# Tuning an antibody against an HPr phosphocarrier protein

An aspartate in a surface loop lies at the heart of this site on the HPr family phosphocarrier protein of *Massilicoli timonensis*. The binder is an antibody Fv, and each mutant is built on the running best and compared with it. All structures and binding effects here are computed, so read them as predictions rather than measurements.

Target: MKKLYHRIKDPLGLHARPAAKLAELARSYACRITIHSEDRSAVATRIVDVIELGIRHGEQICIIVNGEQEETACQALIDFCQKYL

Starting design: VH: QVQLVQSGGGVVQPRRSLRLSCAASGFTFSKSSSHWVRQAPGKGLEWVAVIDDVGGDTYYADSVKGRFTVSRDNSKNTLYLQMNSLRAEDTSVYYCARRTYTFIIPDGHLKLSETWGQGTLVTVSS VL: QPVLTQPPSASGSPGQRVTISCSGSSSNLEFSKVNWYQQLPGTAPKLLIYSNNNRASGVPDRFSGSKSGTSASLAISGLQSEDEAVYYCAAWVFNESFSWVFGGGTKLTVL

The two are predicted to dock like this:
């Protein structure tokens, strides 16, 4: 199990466009990937559930990666968050 | 409206087990998280455990990890806390609490709805 | 010891404004959202404020919350006798373990 933390820089938060890109990335790994804000979470491949987390600019999130490819997926998600979120 | 009705408390000897129940009425547990919070007599609130509805992930306070298990049965709308290897310091009123976040369109903000059970006393005494 | 620090007591007269502080650290409160709870004697806690400054449904607007860095505050204006209760701050912490952390509570006395 790997965890990463990220503070949202996108002025519109974790909205539909980055949520769709995140889902696409998450589907390419054999891992369970979940996005956490407080005690709420969503599976990263479920775009509507991710949007409905209501994550805004400046908020900190945790992404949990658990599975066979967790090391590689975690690094890709770190790079994704820095580039797109 | 949601109501949470608790049961299963009582007096128990150390190292024994007890299961607490928290029955919800008026809706399903879908899209929520359910918590156990305890309060020792004359003391403050201490968070115990959570189960979330997305993946069924569970988290525990360090003081109960390995001894307590949170679970739920969605067909009965009931939350459980299995308490094993009970100690005197587990003596508390145990509350269940249910948290629901509603995503509000078009504003995109979250509204929190939170309901607590009435509490049930667990006394661990020889 | 609780990770979030509150004064053990506070007091005020009817009609006055009272504030209750909640102090944390960069590892627990700086990046977390703070909730506030009211607990009347012999009852379950009731949510007053969530996400730092949002009032829960049915909570009068004389209750307000704020957060700056590692400190949070609950303000009660127009103090009433029914506000006499214990008040708790709480935050979800993402350290090495996920946990809700409660402050030690502040007993508010009116008059």
């Amino acid at each position: 199990m790997k965890k990463l933390y990220h503070r949202i820089k996108d002025p519109l938060g974790l909205h539909a466009r980055p949520a769709a890109k995140l889902a696409e990335l998450a589907r390419s790994y054999a891992c369970r990937i979940t996005i956490h804000s407080e005690d709420r979470s969503a599976v990263a491949t479920r775009i509507v559930d991710v949007i409905e987390l209501g994550i805004r600019h400046g908020e900190q999130i945790c992404i949990i990666v658990n599975g066979e490819q967790e090391e590689t997926a975690c690094q890709a998600l770190i790079d994704f968050c820095q580039k797109y979120l | 409206q949601v109501q949470l009705v608790q049961s299963g408390g009582g007096v128990v000897q150390p190292r024994r087990s007890l299961r607490l129940s928290c029955a919800a009425s008026g809706f399903t547990f879908s899209k929520s998280s359910s918590h156990w919070v305890r309060q020792a007599p004359g003391k403050g609130l201490e968070w115990v455990a959570v189960i979330d509805d997305v993946g069924g992930d569970t988290y525990y306070a360090d003081s109960v990890k390995g001894r307590f298990t949170v679970s739920r049965d969605n067909s009965k709308n009931t939350l459980y806390l299995q308490m094993n290897s009970l100690r005197a310091e587990d003596t508390s009123v145990y509350y269940c609490a249910r948290r629901t976040y509603t995503f509000i369109i078009p504003d995109g903000h979250l509204k929190l709805s939170e309901t607590w059970g009435q509490g049930t006393l667990v006394t661990v005494s020889s | 010891q609780p990770v979030l620090t509150q004064p053990p007591s506070a007091s005020g007269s009817p009609g006055q404004r009272v504030t209750i502080s909640c102090s944390g650290s960069s590892s627990n409160l700086e990046f977390s959202k703070v909730n506030w709870y009211q607990q009347l004697p012999g009852t379950a806690p009731k949510l007053l404020i969530y996400s730092n400054n949002n009032r829960a449904s049915g909570v009068p607007d004389r209750f307000s919350g704020s957060k700056s860095g590692t400190s949070a505050s609950l303000a009660i204006s127009g103090l009433q006798s029914e506000d006499e209760a214990v008040y708790y701050c709480a935050a979800w912490v993402f350290n090495e373990s996920f946990s809700w952390v409660f402050g030690g509570g502040t007993k508010l006395t009116v008059l």

Numbering runs sequentially along each chain. Antibody residues are marked heavy or light, and unmarked residues belong to the target. The aspartate, Asp39, starts out surrounded by heavy Ser33, heavy His35, heavy Arg99, heavy Tyr101 and light Trp92.

## The Asp39 loop and neighboring strands

The first mutant pairs heavy His35Asn with light Phe98Ile. The histidine hydrogen-bonds to Asp39, and the phenylalanine rests against Cys62 and Ile64. Predicted binding is about the same, so the starting design stays. Asparagine preserves the hydrogen bond while isoleucine only grazes His36 and Glu38, suggesting that neither ring is essential.

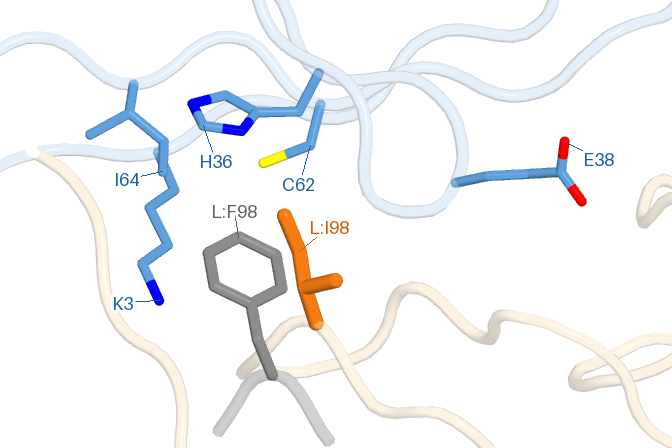
Light Phe98Ile near His36, Glu38, Cys62 and Ile64, with the old side chain gray, the new one orange and target residues blue. Here and below, any dashes link polar atoms that lie close in one sampled model; a bond that most other predictions lack is treated as absent in the text.

Heavy Gly108Ile replaces a glycine that skims Gly54 and Arg56, and light Phe31Lys replaces a ring lying against Arg7 and Gln60. The calculation strongly disfavors the pair. No reliable pose emerges, so contacts cannot show whether added bulk or added charge is responsible.

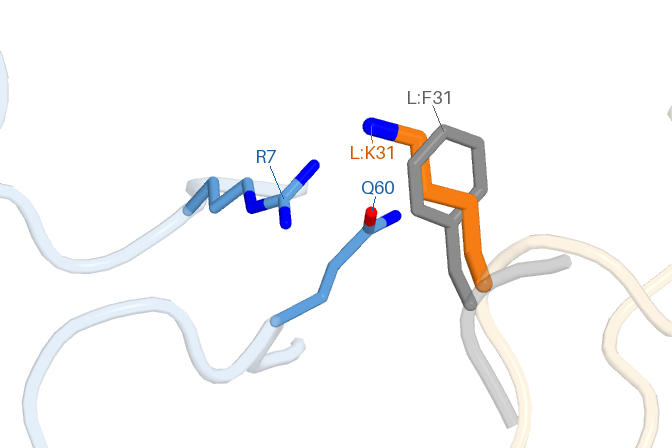
Light Phe31Lys, overlaid on the earlier pose, beside Arg7 and Gln60.

Next, heavy Gly55Val changes a glycine just within reach of Arg32, while light Phe31Tyr adds a hydroxyl to the ring on Arg7 and Gln60. This mutant comes out ahead in the prediction and becomes the running best. Valine settles against Ser41 and Ala42, and tyrosine retains Arg7. Filling empty space plausibly helps, though either substitution could contribute.

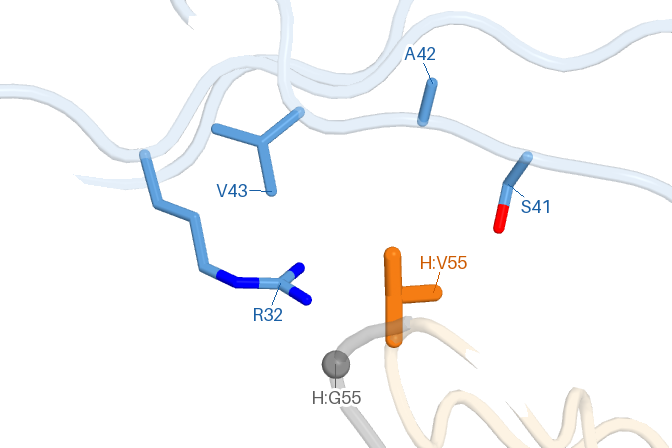
Heavy Gly55Val with Arg32, Ser41 and Ala42.

## The helix and the Tyr5 strand

Heavy Phe103Tyr alters a ring covering Ile51, Glu52 and Gly54, and heavy Leu110Gln alters a side chain touching Arg40, Leu53 and Gly54. The prediction hardly moves, and neither is kept. Tyrosine covers the same residues, while glutamine hydrogen-bonds to the backbone of Glu52 and Leu53, perhaps offsetting lost hydrophobic contact.

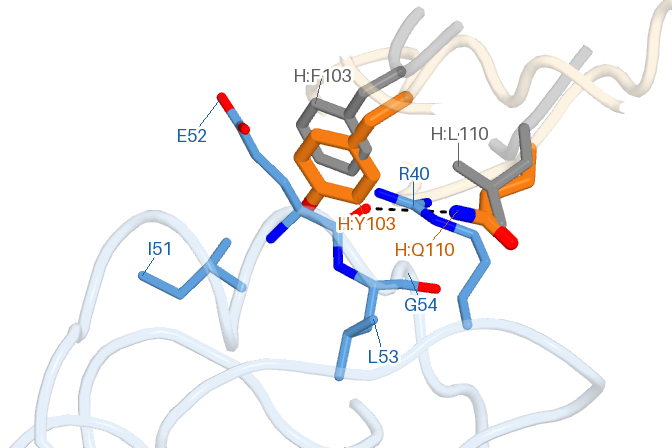
Heavy Phe103Tyr and heavy Leu110Gln with Arg40 and Ile51 through Gly54.

Light Asn95Tyr changes a residue whose backbone bonds to Tyr5, and light Phe98Ser removes a ring now touching His36, Cys62 and Ile64. The model sees little difference, leaving the running best in place. Tyrosine finds no lasting partner and serine merely brushes Tyr5, so the old contacts appear dispensable.

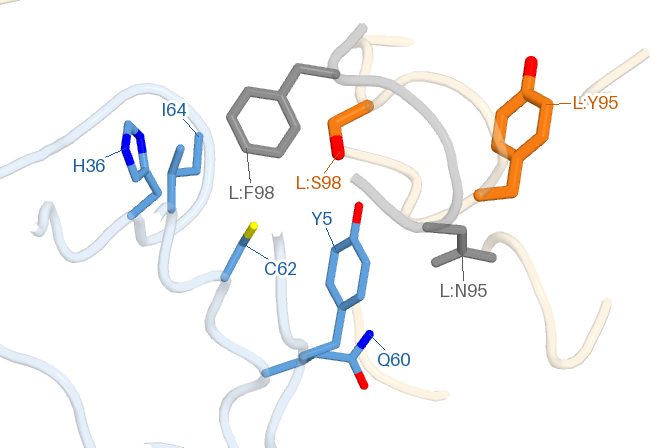
Light Asn95Tyr and light Phe98Ser with Tyr5, His36, Cys62 and Ile64.

Light Tyr31Arg replaces the ring on Arg7, together with light Phe94Ile, whose original residue contacts Tyr5, Gln60, Ile61 and Cys62. The calculation gives a near tie, and the pair is set aside. Arginine brings positive charge near Arg7, and isoleucine retains only Gln60 and Ile61. These contacts do not explain the tolerance.

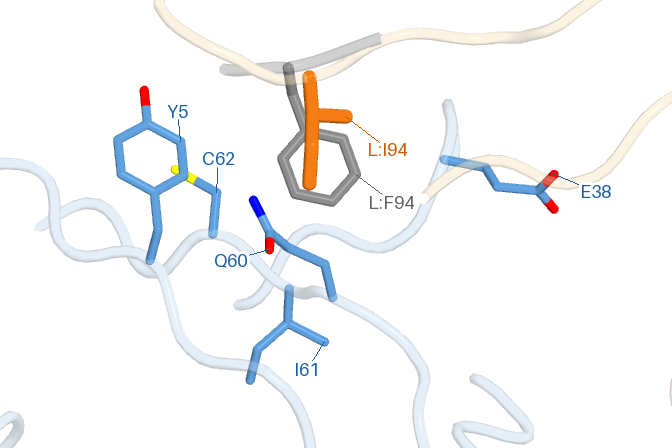
Light Phe94Ile among Tyr5, Gln60, Ile61 and Cys62.

## Around Asp39, Arg40 and Ser41

Heavy Ser33Asp changes a hydrogen-bond partner of Asp39, and heavy Gly108Tyr changes a glycine whose backbone now bonds to Arg56. Together they are predicted to impair binding. Tyrosine reaches Ile51, but the new carboxylate sits near Asp39, which loses several other contacts. Repulsion between the acids is a likely cause.

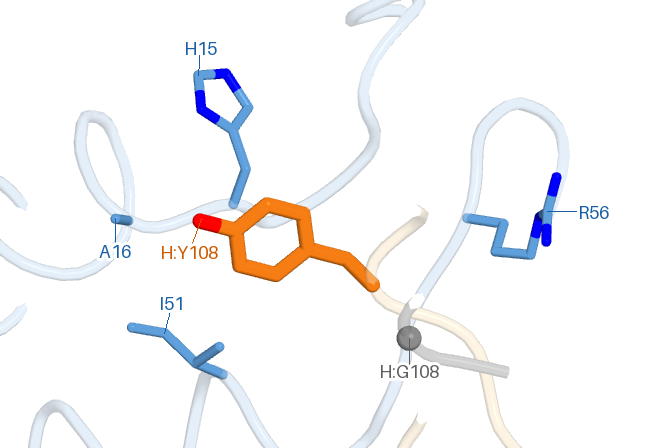
Heavy Gly108Tyr with Ile51 and Arg56.

Heavy Val54Leu enlarges a residue grazing Ser41, while heavy Tyr101Ser removes a ring that bonds to Asp39 and leans on Arg40. The mutant falls behind in the prediction. Leucine only skims Asp49 and serine scarcely reaches Arg40, so the lost tyrosine contacts probably go uncompensated.

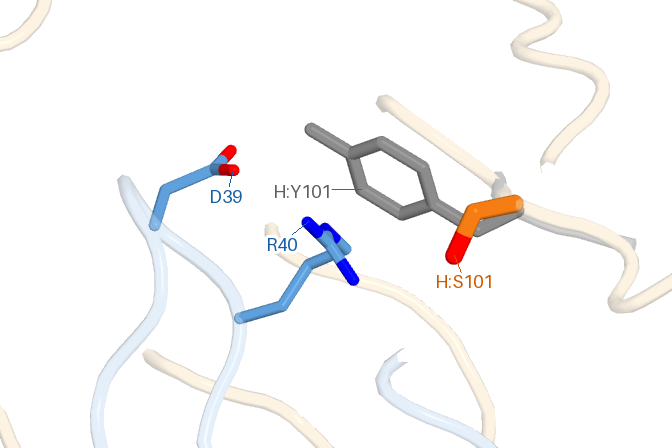
Heavy Tyr101Ser beside Asp39 and Arg40.

Heavy Val55Ile extends the side chain on Ser41 and Ala42, and heavy Leu110Ala trims the one on Arg40, Leu53 and Gly54. Computed binding holds steady, and neither is carried forward. Both new residues make only faint contacts, suggesting some freedom in size.

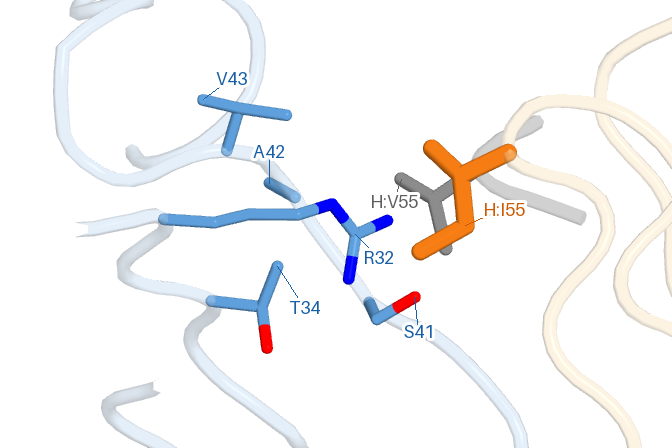
Heavy Val55Ile near Arg32, Thr34, Ser41 and Ala42.

Heavy Asp57Thr replaces the salt-bridge partner of Arg32, and heavy Leu112Tyr replaces a residue with no stable target contact. The calculation favors this mutant, making it the running best. Threonine touches and hydrogen-bonds to His36, and tyrosine bonds to Arg40, although heavy Tyr101 loses its bond to Asp39. Exposed salt bridges often contribute little, so the new contacts may together outweigh the losses.

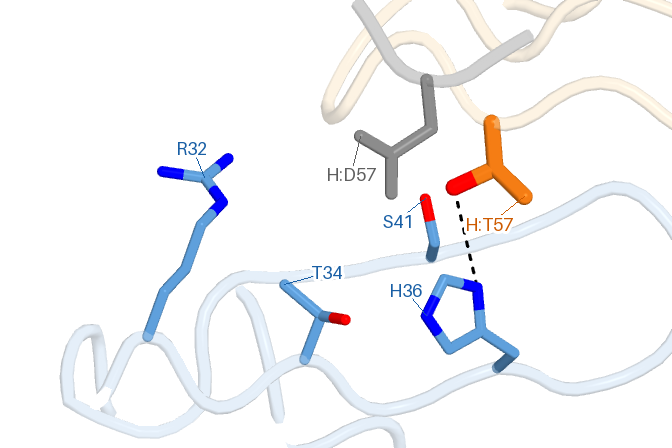
Heavy Asp57Thr with Arg32, Thr34 and His36.

## The flanks of the site

Heavy Phe103Tyr returns over Ile51, Glu52 and Gly54, joined by light Phe98Gln at a ring now touching Ser37, Glu38 and Gln60. The pair finishes about level in the prediction and is not retained. Tyrosine again preserves the packing, while glutamine bonds to Tyr5, apparently an even trade.

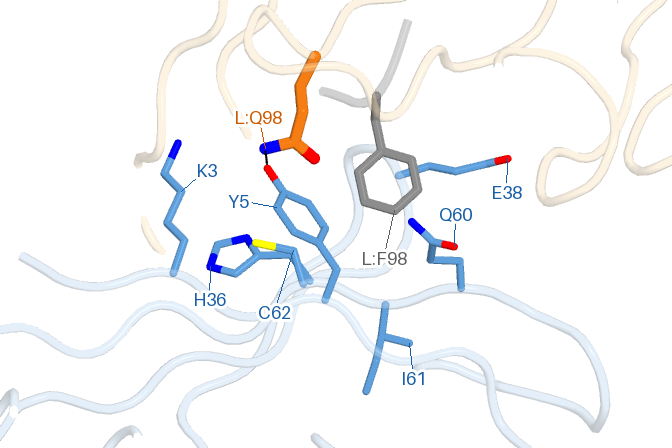
Light Phe98Gln near Tyr5, Glu38 and Gln60.

Heavy Val55Asn changes the residue against Thr34, Ser41 and Ala42. Its companion, light Lys33Tyr, changes a lysine that lies near Arg40 and forms a salt bridge with Glu59. By the model, this mutant is much less likely to bind. Its pose is uncertain, so lost nonpolar packing and lost charge pairing remain only possible explanations.

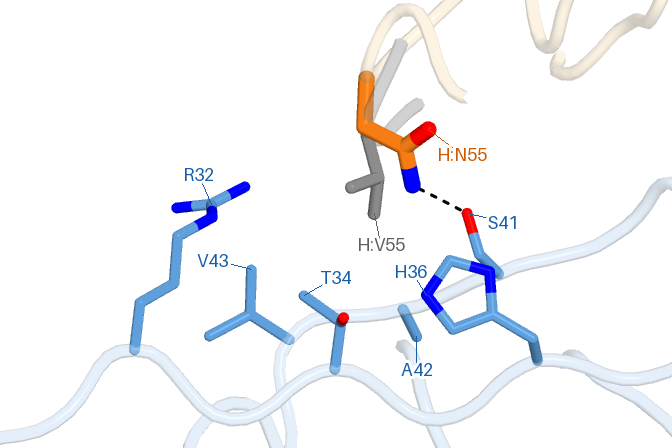
Heavy Val55Asn with Thr34, Ser41 and Ala42.

Heavy Asp107Tyr replaces an acid that brushes Arg56, and light Ala56Pro replaces an alanine without a steady target partner. The pair is predicted to improve binding and becomes the running best. Neither new residue holds a target contact, leaving the gain unexplained, though altered loop shape is conceivable.

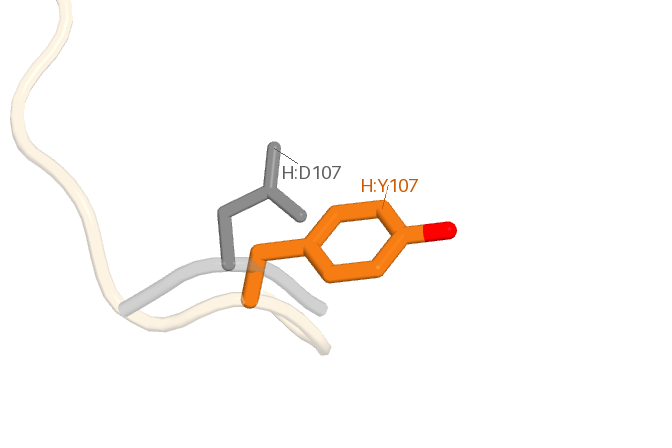
Heavy Asp107Tyr, with no target residue close enough to draw.

## Charged residues across the interface

Heavy Lys31Arg exchanges a lysine bridging Asp49 and Glu52, while heavy Gly108Asn adds a side chain where glycine skims Arg56. The calculation disfavors the combination. Arginine bonds to the Ser41 backbone instead, and asparagine finds no stable partner. Losing both salt bridges probably matters, even though the charge is conserved.

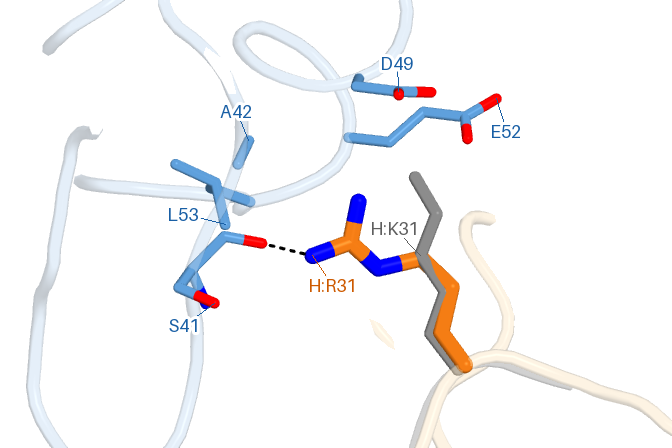
Heavy Lys31Arg with Ser41, Ala42, Asp49 and Glu52.

Heavy Lys31Arg again replaces the partner of Asp49 and Glu52, now with light Val93Asp at a position lacking steady target contact. This mutant comes out far behind in the prediction. Arginine again turns to Ser41, aspartate gains no partner, and heavy Val54 and heavy Val55 lose packing. The two substitutions may carry separate costs.

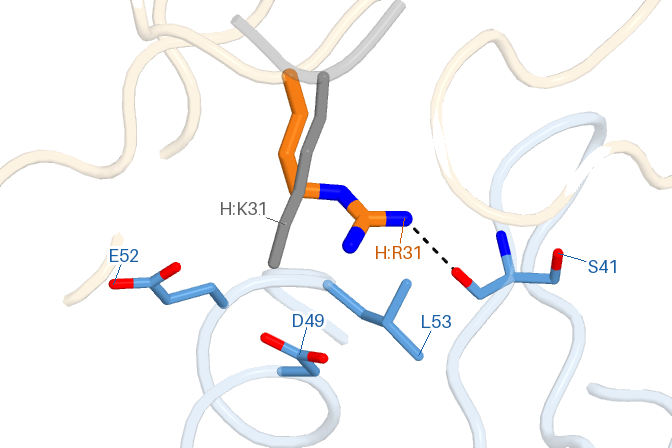
Heavy Lys31Arg with Ser41, Asp49, Glu52 and Leu53.

Light Val93Asp is then combined with light Asn53Asp, and neither original residue holds a target contact. The model rates binding as less likely. Neither acid engages the target, yet heavy Val54 and heavy Val55 lose contacts. Extra negative charge may suit this acid-rich site poorly, but the evidence is indirect.

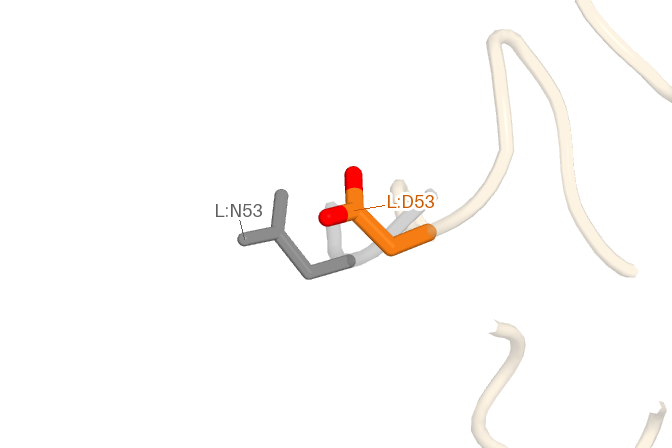
Light Asn53Asp, with no target residue near enough to show.

Light Tyr31Arg replaces a ring now resting on Gly58, alongside light Phe94Leu at the ring on Tyr5 and Gln60. They are predicted to impair binding sharply. Arginine presses against the like-charged Arg7, leucine loses Tyr5, and several heavy-chain contacts disappear. Because the same arginine is tolerated earlier, repulsion alone seems insufficient; the leucine or the changed background may matter.

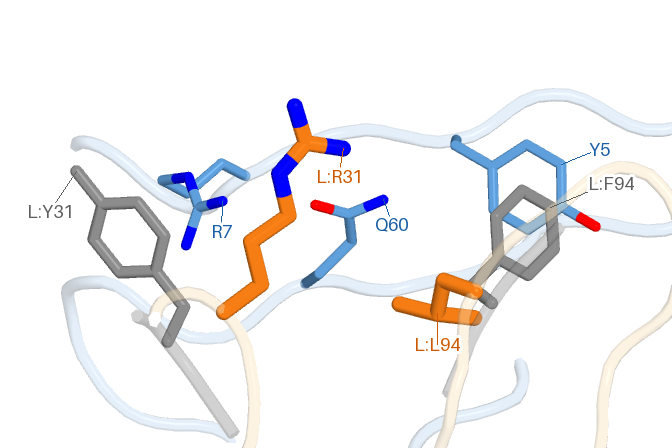
Light Tyr31Arg and light Phe94Leu near Tyr5, Arg7 and Gln60, with the old binder overlaid on the new pose.

Heavy Ser33Phe and heavy Arg99Ser change residues that hold Asp39 through a hydrogen bond and a salt bridge, respectively. The calculation heavily disfavors this mutant and yields no dependable pose. Phenylalanine lacks the hydroxyl and serine lacks the charge, which probably leaves the carboxylate poorly satisfied.

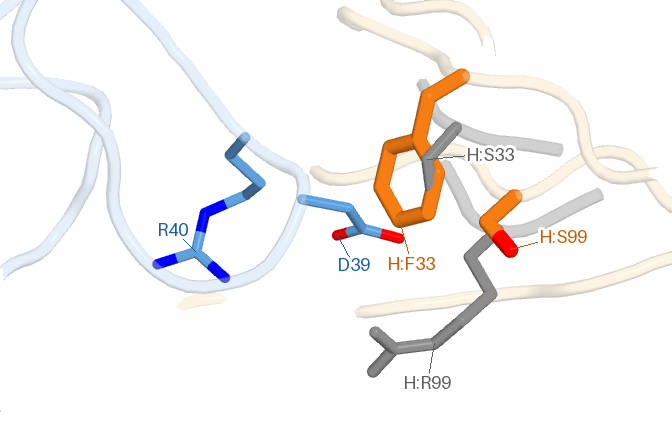
Heavy Ser33Phe and heavy Arg99Ser beside Asp39 and Arg40.

## The whole interface

The best design overall carries heavy Gly55Val, heavy Asp57Thr, heavy Asp107Tyr, heavy Leu112Tyr, light Phe31Tyr and light Ala56Pro. It comes out far ahead of the start in the prediction, with a confidently modeled interface.

Final design: VH: QVQLVQSGGGVVQPRRSLRLSCAASGFTFSKSSSHWVRQAPGKGLEWVAVIDDVVGTTYYADSVKGRFTVSRDNSKNTLYLQMNSLRAEDTSVYYCARRTYTFIIPYGHLKYSETWGQGTLVTVSS VL: QPVLTQPPSASGSPGQRVTISCSGSSSNLEYSKVNWYQQLPGTAPKLLIYSNNNRPSGVPDRFSGSKSGTSASLAISGLQSEDEAVYYCAAWVFNESFSWVFGGGTKLTVL

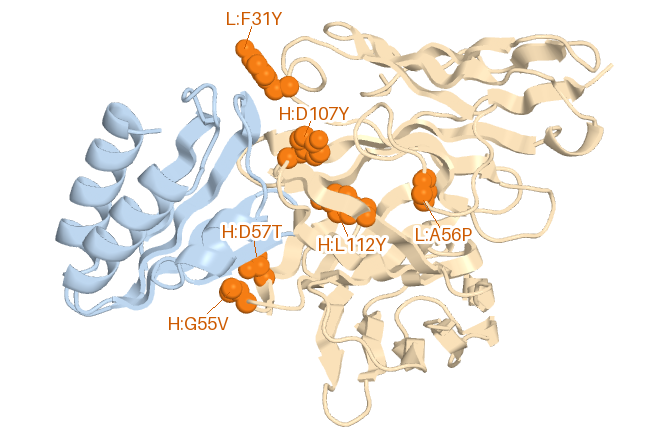
The final complex, with the target pale blue, the binder pale orange and side chains that differ from the start as orange spheres.

The predictions favor a polar pocket for Asp39, with hydrogen-bond donors at heavy 33 and heavy 35 and arginine at heavy 99. Around it, they favor tyrosines at heavy 101 and heavy 112 for Arg40, a branched nonpolar residue at heavy 55 near Ser41, and threonine at heavy 57 for His36. Heavy Lys31 pairs with Asp49 and Glu52, and light Lys33 with Glu38 and Glu59. Heavy 103 accepts phenylalanine or tyrosine, while heavy 110 and light 98 tolerate wider variety.

Because the substitutions come in pairs, each individual preference is an inference. With that caution, the predictions argue against stripping the Asp39 pocket, placing an acid at heavy 33 or light 93, replacing either lysine, or giving heavy Gly108 a side chain.